The starting design is a 118-residue nanobody that sits against a helix, the loop after it and the neighbouring strands of its target, an antibiotic biosynthesis monooxygenase from Hyphomicrobiales. All structures and binding outcomes here are computed predictions, not measurements.

Target: MSAAKIYLDGYLDIPPDRREDVLSALPKHVELTLAEPGCLKFEVVESTEIAGRLLVSEIFVDQAAFEAHQTRNRASDWFRITAGIERHFEVREG

Starting binder: EVQLVESGGGLVQPGRSLTLSCAASGFSVSTWAIGWYRQAPGKQRELVAAIYRSIIIYADSVKGRFTISRDNAKNSIYLQMNSLRPEDTALYYCAARDAGVREATLYWGQGTQVTVSS

The predicted pose of the binder on its target:
């Protein structure tokens, strides 16, 4: 069964006063996301050019996997810890 | 060659239990992300449960009723389904991918049917 993959690329700019909490929560967020078999790629790395910027690159096997991830994410500690931080994401079908 | 073979589906009455099995070959269940999806007619496929390293996740709709487990010696995972309801009726698939690679391929089994009806 083949459906279009979903790609998400972008960044978040973490305020300095929230950096410790966000970076401490990130490893668990990554592990939880990688446990979803429909997540084909999940990279979150610190920018070497812009302080506080996290670069995000994600691939999901199809729309259903992406929506399931978004639903789980909205209920997660990560979502709560990153509340109010603006996401600069682009989502596209491949 | 990666293969996933599900078994254990069937017709059961509401409130009863069923155990699904997924036998894996071509990779180790101890190192990949592996789990169960289900798809009912006319609905989107949904993740039911998955296991990766020490992490287990469940869909909210099955928490407290379903338990995923892993047997590394048999290279298999299981889904114990208790207190089954008609809305659990679906085709259940085992799916797996290498979580250690930068961009993975998702492998699927053929599915096993679970039907919960009076």
């Amino acid at each position: 069964m083949s459906a279009a993959k979903i790609y998400l690329d972008g960044y978040l700019d973490i305020p300095p006063d929230r950096r410790e909490d966000v970076l401490s929560a990130l490893p668990k967020h990554v592990e939880l996301t990688l446990a979803e078999p429909g997540c084909l790629k999940f990279e979150v790395v610190e920018s070497t050019e812009i302080a506080g910027r996290l670069l995000v690159s994600e691939i999901f096997v199809d729309q259903a996997a992406f929506e399931a991830h978004q639903t789980r994410n909205r209920a997660s500690d990560w979502f709560r810890i990153t509340a109010g931080i603006e996401r600069h994401f682009e989502v596209r079908e491949g | 060659e990666v293969q996933l073979v599900e078994s254990g589906g069937g017709l059961v009455q509401p409130g009863r239990s069923l155990t699904l099995s997924c036998a894996a070959s071509g990779f180790s269940v101890s190192t990949w992300a592996i789990g169960w999806y289900r798809q009912a007619p006319g609905k989107q496929r949904e993740l039911v449960a998955a296991i990766y390293r020490s992490i287990i996740i469940y869909a909210d709709s099955v928490k407290g009723r379903f338990t995923i487990s892993r047997d590394n010696a048999k290279n298999s995972i299981y889904l114990q389904m208790n207190s089954l309801r008609p809305e659990d009726t679906a085709l259940y698939y085992c799916a797996a991918r290498d979580a250690g690679v930068r961009e993975a391929t998702l492998y699927w089994g053929q599915g096993t049917q679970v039907t919960v009806s009076s």

Numbering is sequential along each chain, not an antibody scheme. Binder residues Y37, A50, R97 and L106 surround target P37 in the loop, while CDR2 lies along the helix and CDR3 meets the strand at target L40. Each mutant is made from, and compared with, the template: the best design so far.

## Mutant 1

Problem: Binder R97, in CDR3, hydrogen-bonds to the backbone of target L34, E36, P37 and C39. Suppose R97W is introduced. What happens to binding?

Solution: It is predicted to weaken greatly, with no reliable pose. Tryptophan is bulky and probably cannot reproduce arginine's spread of hydrogen bonds.

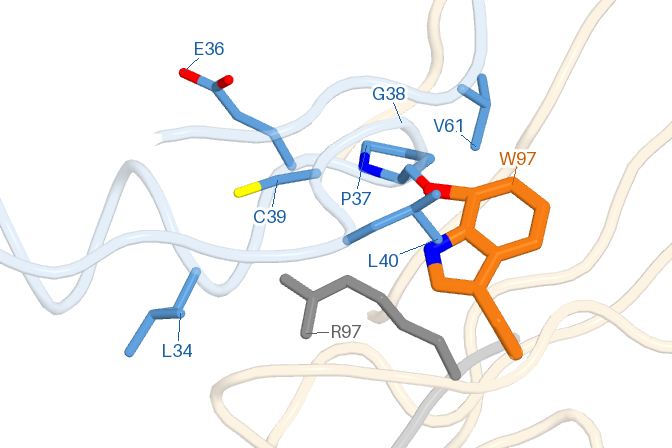
R97W, with the old side chain gray, the new one orange and target residues, including L34, P37 and C39, blue. Each close-up shows one of several predicted models, with close polar atoms joined by dashes; the text counts only contacts that most of the models share.

## Mutant 2

Problem: Binder A50, in CDR2, rests against target P37. Is A50I better than the template, worse or the same?

Solution: Far worse in the prediction, which finds no convincing complex. The space beside the proline is probably too tight for a branched side chain.

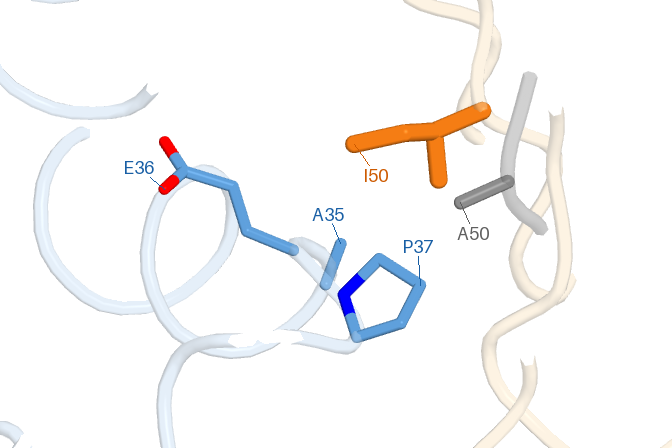
A50I beside target A35, E36 and P37.

## Mutant 3

Problem: Binder I57, in CDR2, touches target A35 and E36. Is binding worse or better with I57R?

Solution: Predicted binding is far worse, and the binder's placement becomes uncertain. Arginine may sacrifice compact nonpolar packing while bringing a positive charge near target R72.

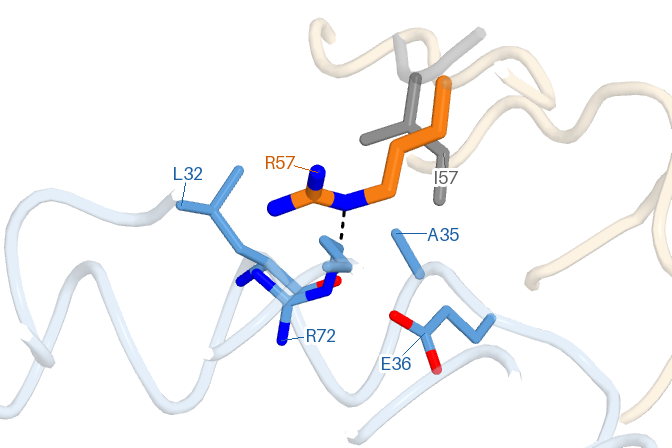
I57R near target A35, E36 and R72.

## Mutant 4

Problem: Binder A33, in CDR1, meets target A35. How does binding shift with A33Y?

Solution: It is expected to weaken sharply, and no dependable pose emerges. Where two alanines meet, there is probably no room for an aromatic ring.

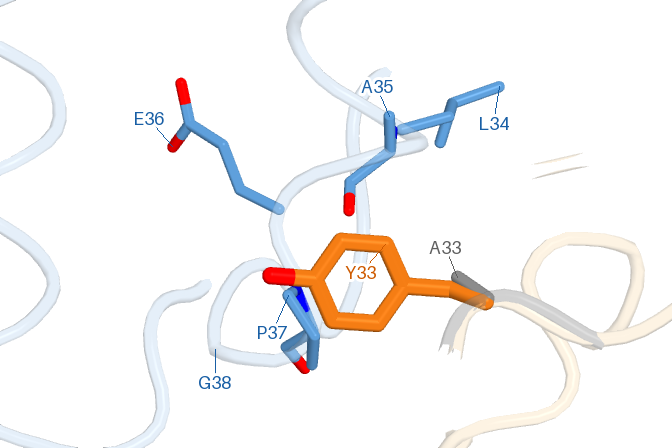
A33Y laid onto the template's pose, near target L34, A35 and P37.

## Mutant 5

Problem: Suppose binder I57, lying against target A35 and E36, undergoes the replacement I57Y. What happens to binding?

Solution: It is predicted to weaken. The tyrosine touches target R72 instead, while binder Q44 loses target A64 and binder A50 loses target P37. The larger ring may nudge the binder out of its seat.

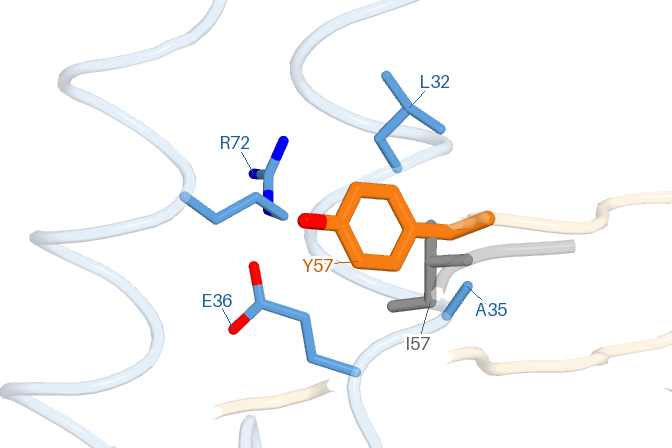
I57Y with target A35, E36 and R72.

## Mutant 6

Problem: Binder L106, in CDR3, covers target P37 and V61. Is L106K better, worse or the same?

Solution: Much worse, by prediction, with no trustworthy bound arrangement. Burying a charge against these nonpolar residues is likely to be costly.

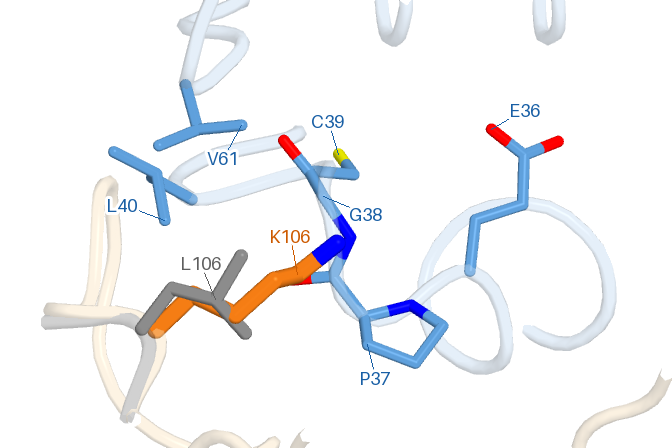
L106K on the template's pose, beside target P37 and V61.

## Mutant 7

Problem: Binder A50 offers a methyl group to target P37. Is binding worse or better with A50K?

Solution: Modelled binding is far worse, and the pose is unresolved. Like isoleucine, lysine probably overfills the space, and it adds a charge.

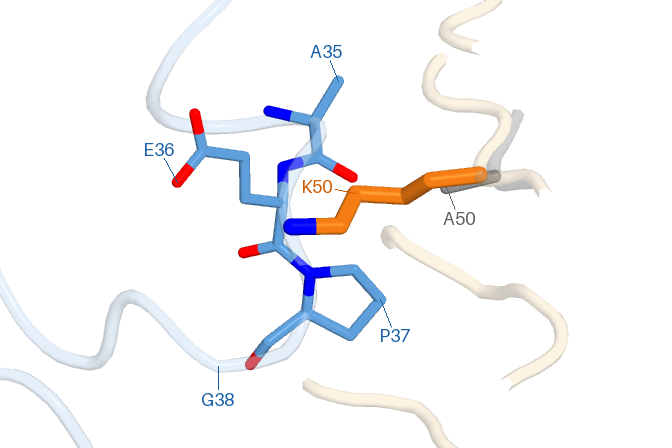
A50K on the template's pose, near target E36 and P37.

## Mutant 8

Problem: Binder I55, in CDR2, leans on target E31. How does binding shift with I55K?

Solution: Little shift is predicted, so I55 stays. The lysine touches target E31 and L32 and forms a salt bridge with E31. That pairing may only repay the cost of drawing the charges away from water.

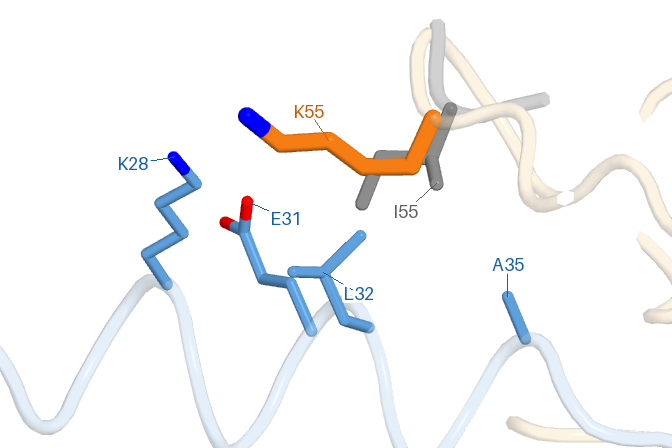
I55K with target K28, E31 and L32.

## Mutant 9

Problem: Binder R97 bonds to the target's backbone and contacts target L34, P37, C39 and L40. Suppose R97L is introduced. What follows?

Solution: Binding is expected to fall steeply, with no credible pose. Leucine's side chain donates no hydrogen bonds, suggesting that nonpolar contact alone is insufficient here.

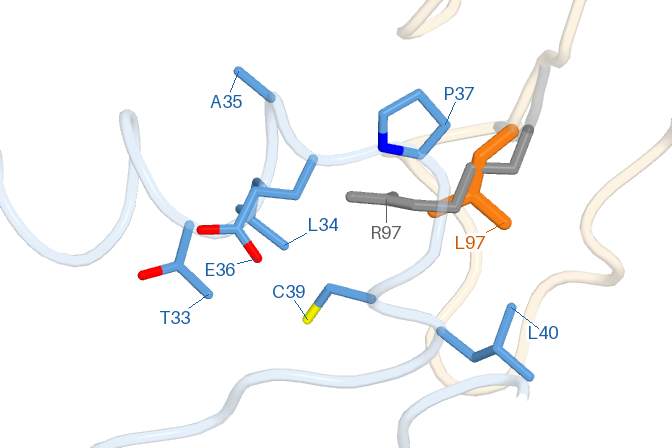
R97L on the template's pose, among target L34, P37 and C39.

## Mutant 10

Problem: Binder G35, in CDR1, only grazes target P37. Is G35L better, worse or the same?

Solution: Far worse as computed, with no settled placement. Glycine's lack of a side chain may be what leaves room for the proline.

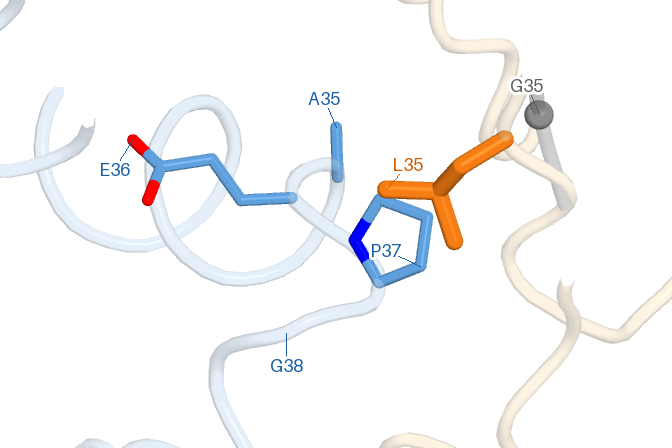
G35L on the template's pose, near target P37 and G38.

## Mutant 11

Problem: Binder A95, at the base of CDR3, just reaches target P37. Is binding worse or better with A95H?

Solution: The prediction is much worse and yields no reliable complex. Histidine's ring probably crowds the hollow that receives the proline.

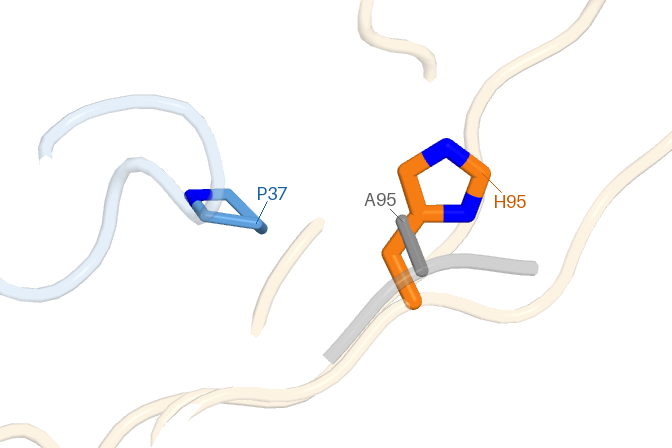
A95H beside target P37.

## Mutant 12

Problem: Binder G35 makes only faint contact with target P37. How does binding shift with G35I?

Solution: It is predicted to drop greatly, leaving the pose uncertain. Isoleucine and leucine branch differently yet fare alike, which points to bulk as the trouble.

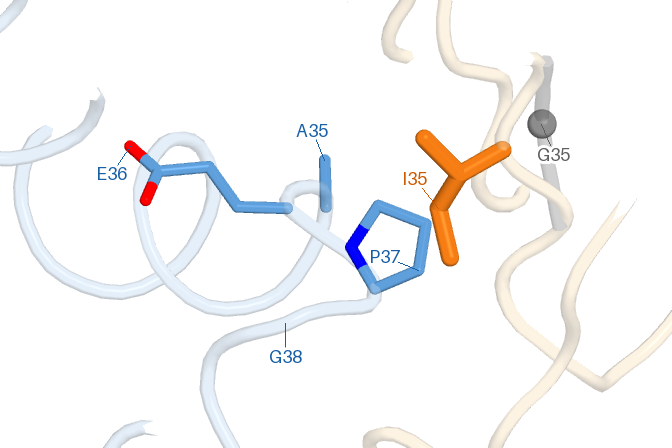
G35I on the template's pose, near target P37 and G38.

## Mutant 13

Problem: Binder E103, in CDR3, lies against target I59. Suppose E103V is introduced. What happens to binding?

Solution: It is predicted to improve, and E103V joins the template. Valine touches target K41 as well as I59, and binder A104 gains contact with target L40. A compact nonpolar group probably suits the isoleucine and the lysine's hydrocarbon stem better than a carboxylate does.

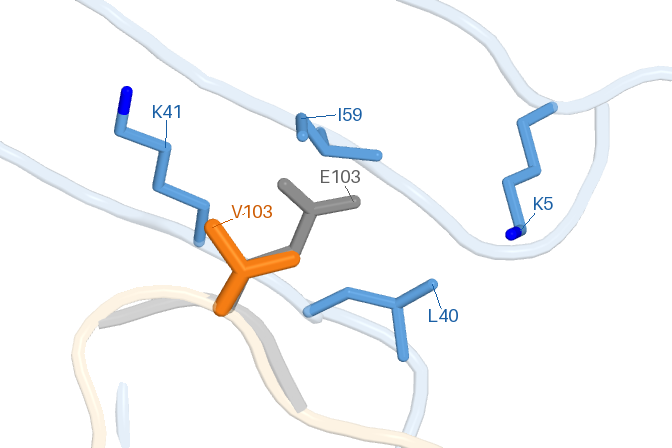
E103V with target L40, K41 and I59.

## Mutant 14

Problem: Binder I57 still contacts target A35 and E36. Is I57L better than the new template, worse or the same?

Solution: Better, by prediction, so I57L is carried forward too. Leucine keeps both contacts and reaches target R72. Its different branching may improve the fit without tyrosine's bulk or arginine's charge.

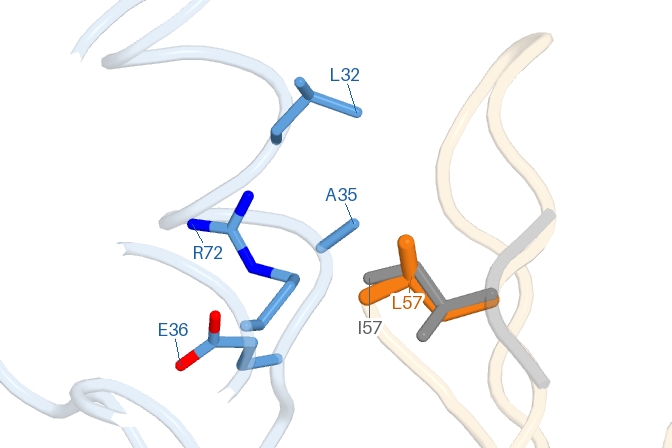
I57L with target A35, E36 and R72.

## Mutant 15

Problem: Binder R102, in CDR3, forms a salt bridge with target E43 but sits near the like charge of target K41. Is binding worse or better with R102Y?

Solution: Neither; predicted binding is about the same, and R102 stays. Tyrosine rests against target K41 and hydrogen-bonds to it. These contacts and the relief of repulsion may offset the lost salt bridge.

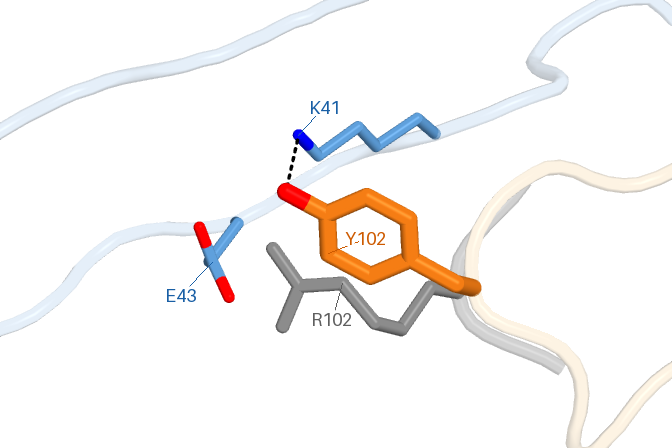
R102Y beside target K41 and E43.

## Mutant 16

Problem: Binder R97 now hydrogen-bonds to the backbone of target L34 and C39 and touches target L34 and P37. How does binding shift if this template takes on R97L?

Solution: It is again expected to weaken greatly, without a dependable pose. The two retained replacements apparently cannot compensate for losing these hydrogen bonds.

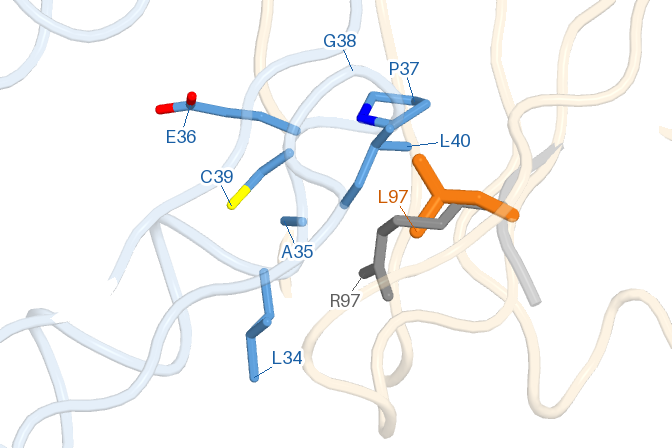
R97L on the template's pose, among target L34, P37 and C39.

## Mutant 17

Problem: Suppose binder R97, bonded to the backbone of target L34 and C39, undergoes R97K. What happens to binding?

Solution: It is predicted to strengthen, and R97K enters the template. Lysine bonds to the backbone of target L34, E36 and C39 and lies against target P37. Its small charged tip may fit among the carbonyl oxygens better than arginine's broad one.

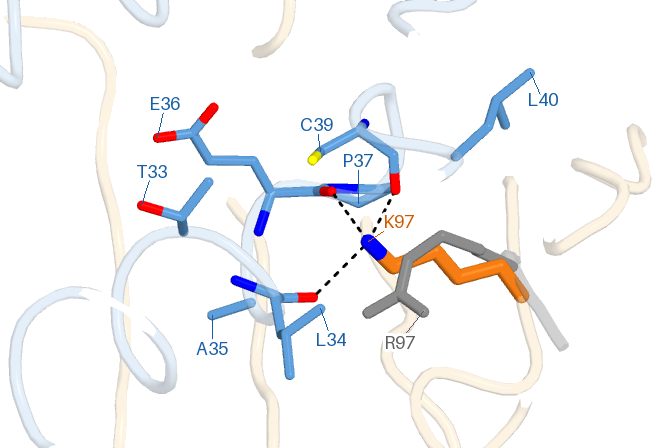
R97K with target L34, E36, P37 and C39.

## Mutant 18

Problem: Binder K97 holds the backbone of target L34, E36 and C39. Is K97V better, worse or the same?

Solution: Far worse in the prediction, with no convincing placement. Short, nonpolar valine presumably leaves those carbonyls without a donor.

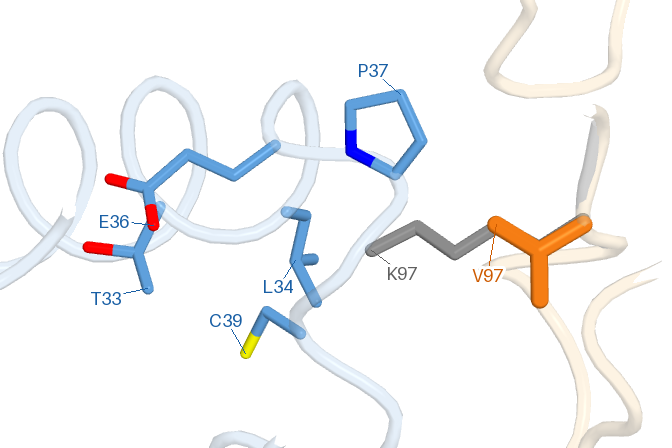
K97V on the template's pose, near target L34, E36 and C39.

## Mutant 19

Problem: Binder I34, in CDR1, scarcely contacts target P37. Is binding worse or better with I34T?

Solution: Neither; modelled binding is about unchanged, and I34 stays. Threonine remains just as peripheral. Binder R102 gains packing against target E43, while binder A33 loses target A35, changes that may cancel.

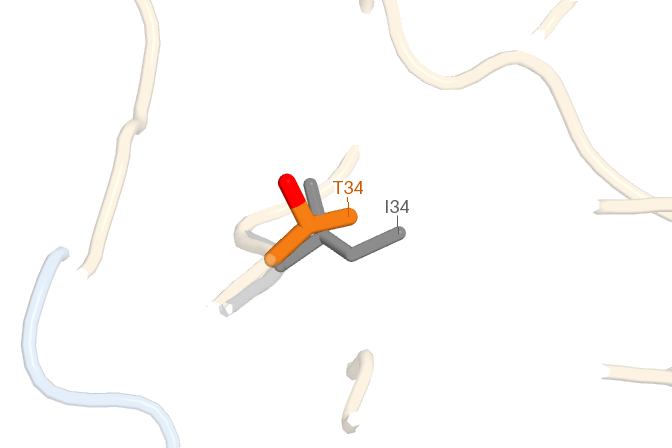
A close-up of I34T in the binder.

## What the target wants

The best design is E103V+I57L+R97K, predicted to bind far better than the start, with a confidently modelled interface.

Final binder: EVQLVESGGGLVQPGRSLTLSCAASGFSVSTWAIGWYRQAPGKQRELVAAIYRSIILYADSVKGRFTISRDNAKNSIYLQMNSLRPEDTALYYCAAKDAGVRVATLYWGQGTQVTVSS

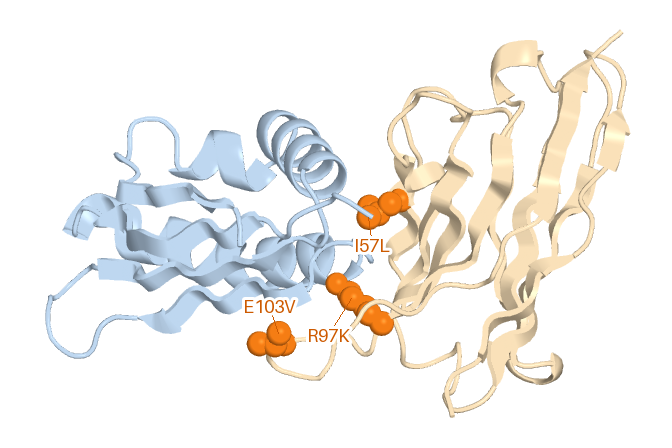
The final complex, with the target pale blue, the binder pale orange and the side chains of E103V+I57L+R97K as orange spheres.

The predictions favor a binder that cradles target P37 and hydrogen-bonds to the backbone around it. Binder position 97 calls for a long, positively charged donor, with lysine ahead of arginine and tryptophan, leucine and valine far behind. Binder Y37, L47 and L106 line the proline's hollow, while G35, A50 and A95 appear to need to stay small, as does A33 opposite target A35.

On either side, the predictions favor modest aliphatic side chains: leucine at binder 57 by the helix end, and valine at binder 103, next to the backbone hydrogen bond between binder A104 and target L40. Binder positions 34, 55 and 102 each tolerate the one replacement tried, without gain. The changes to avoid are added bulk at the small positions, arginine or tyrosine at 57, lysine at 106, and loss of the charged donor at 97.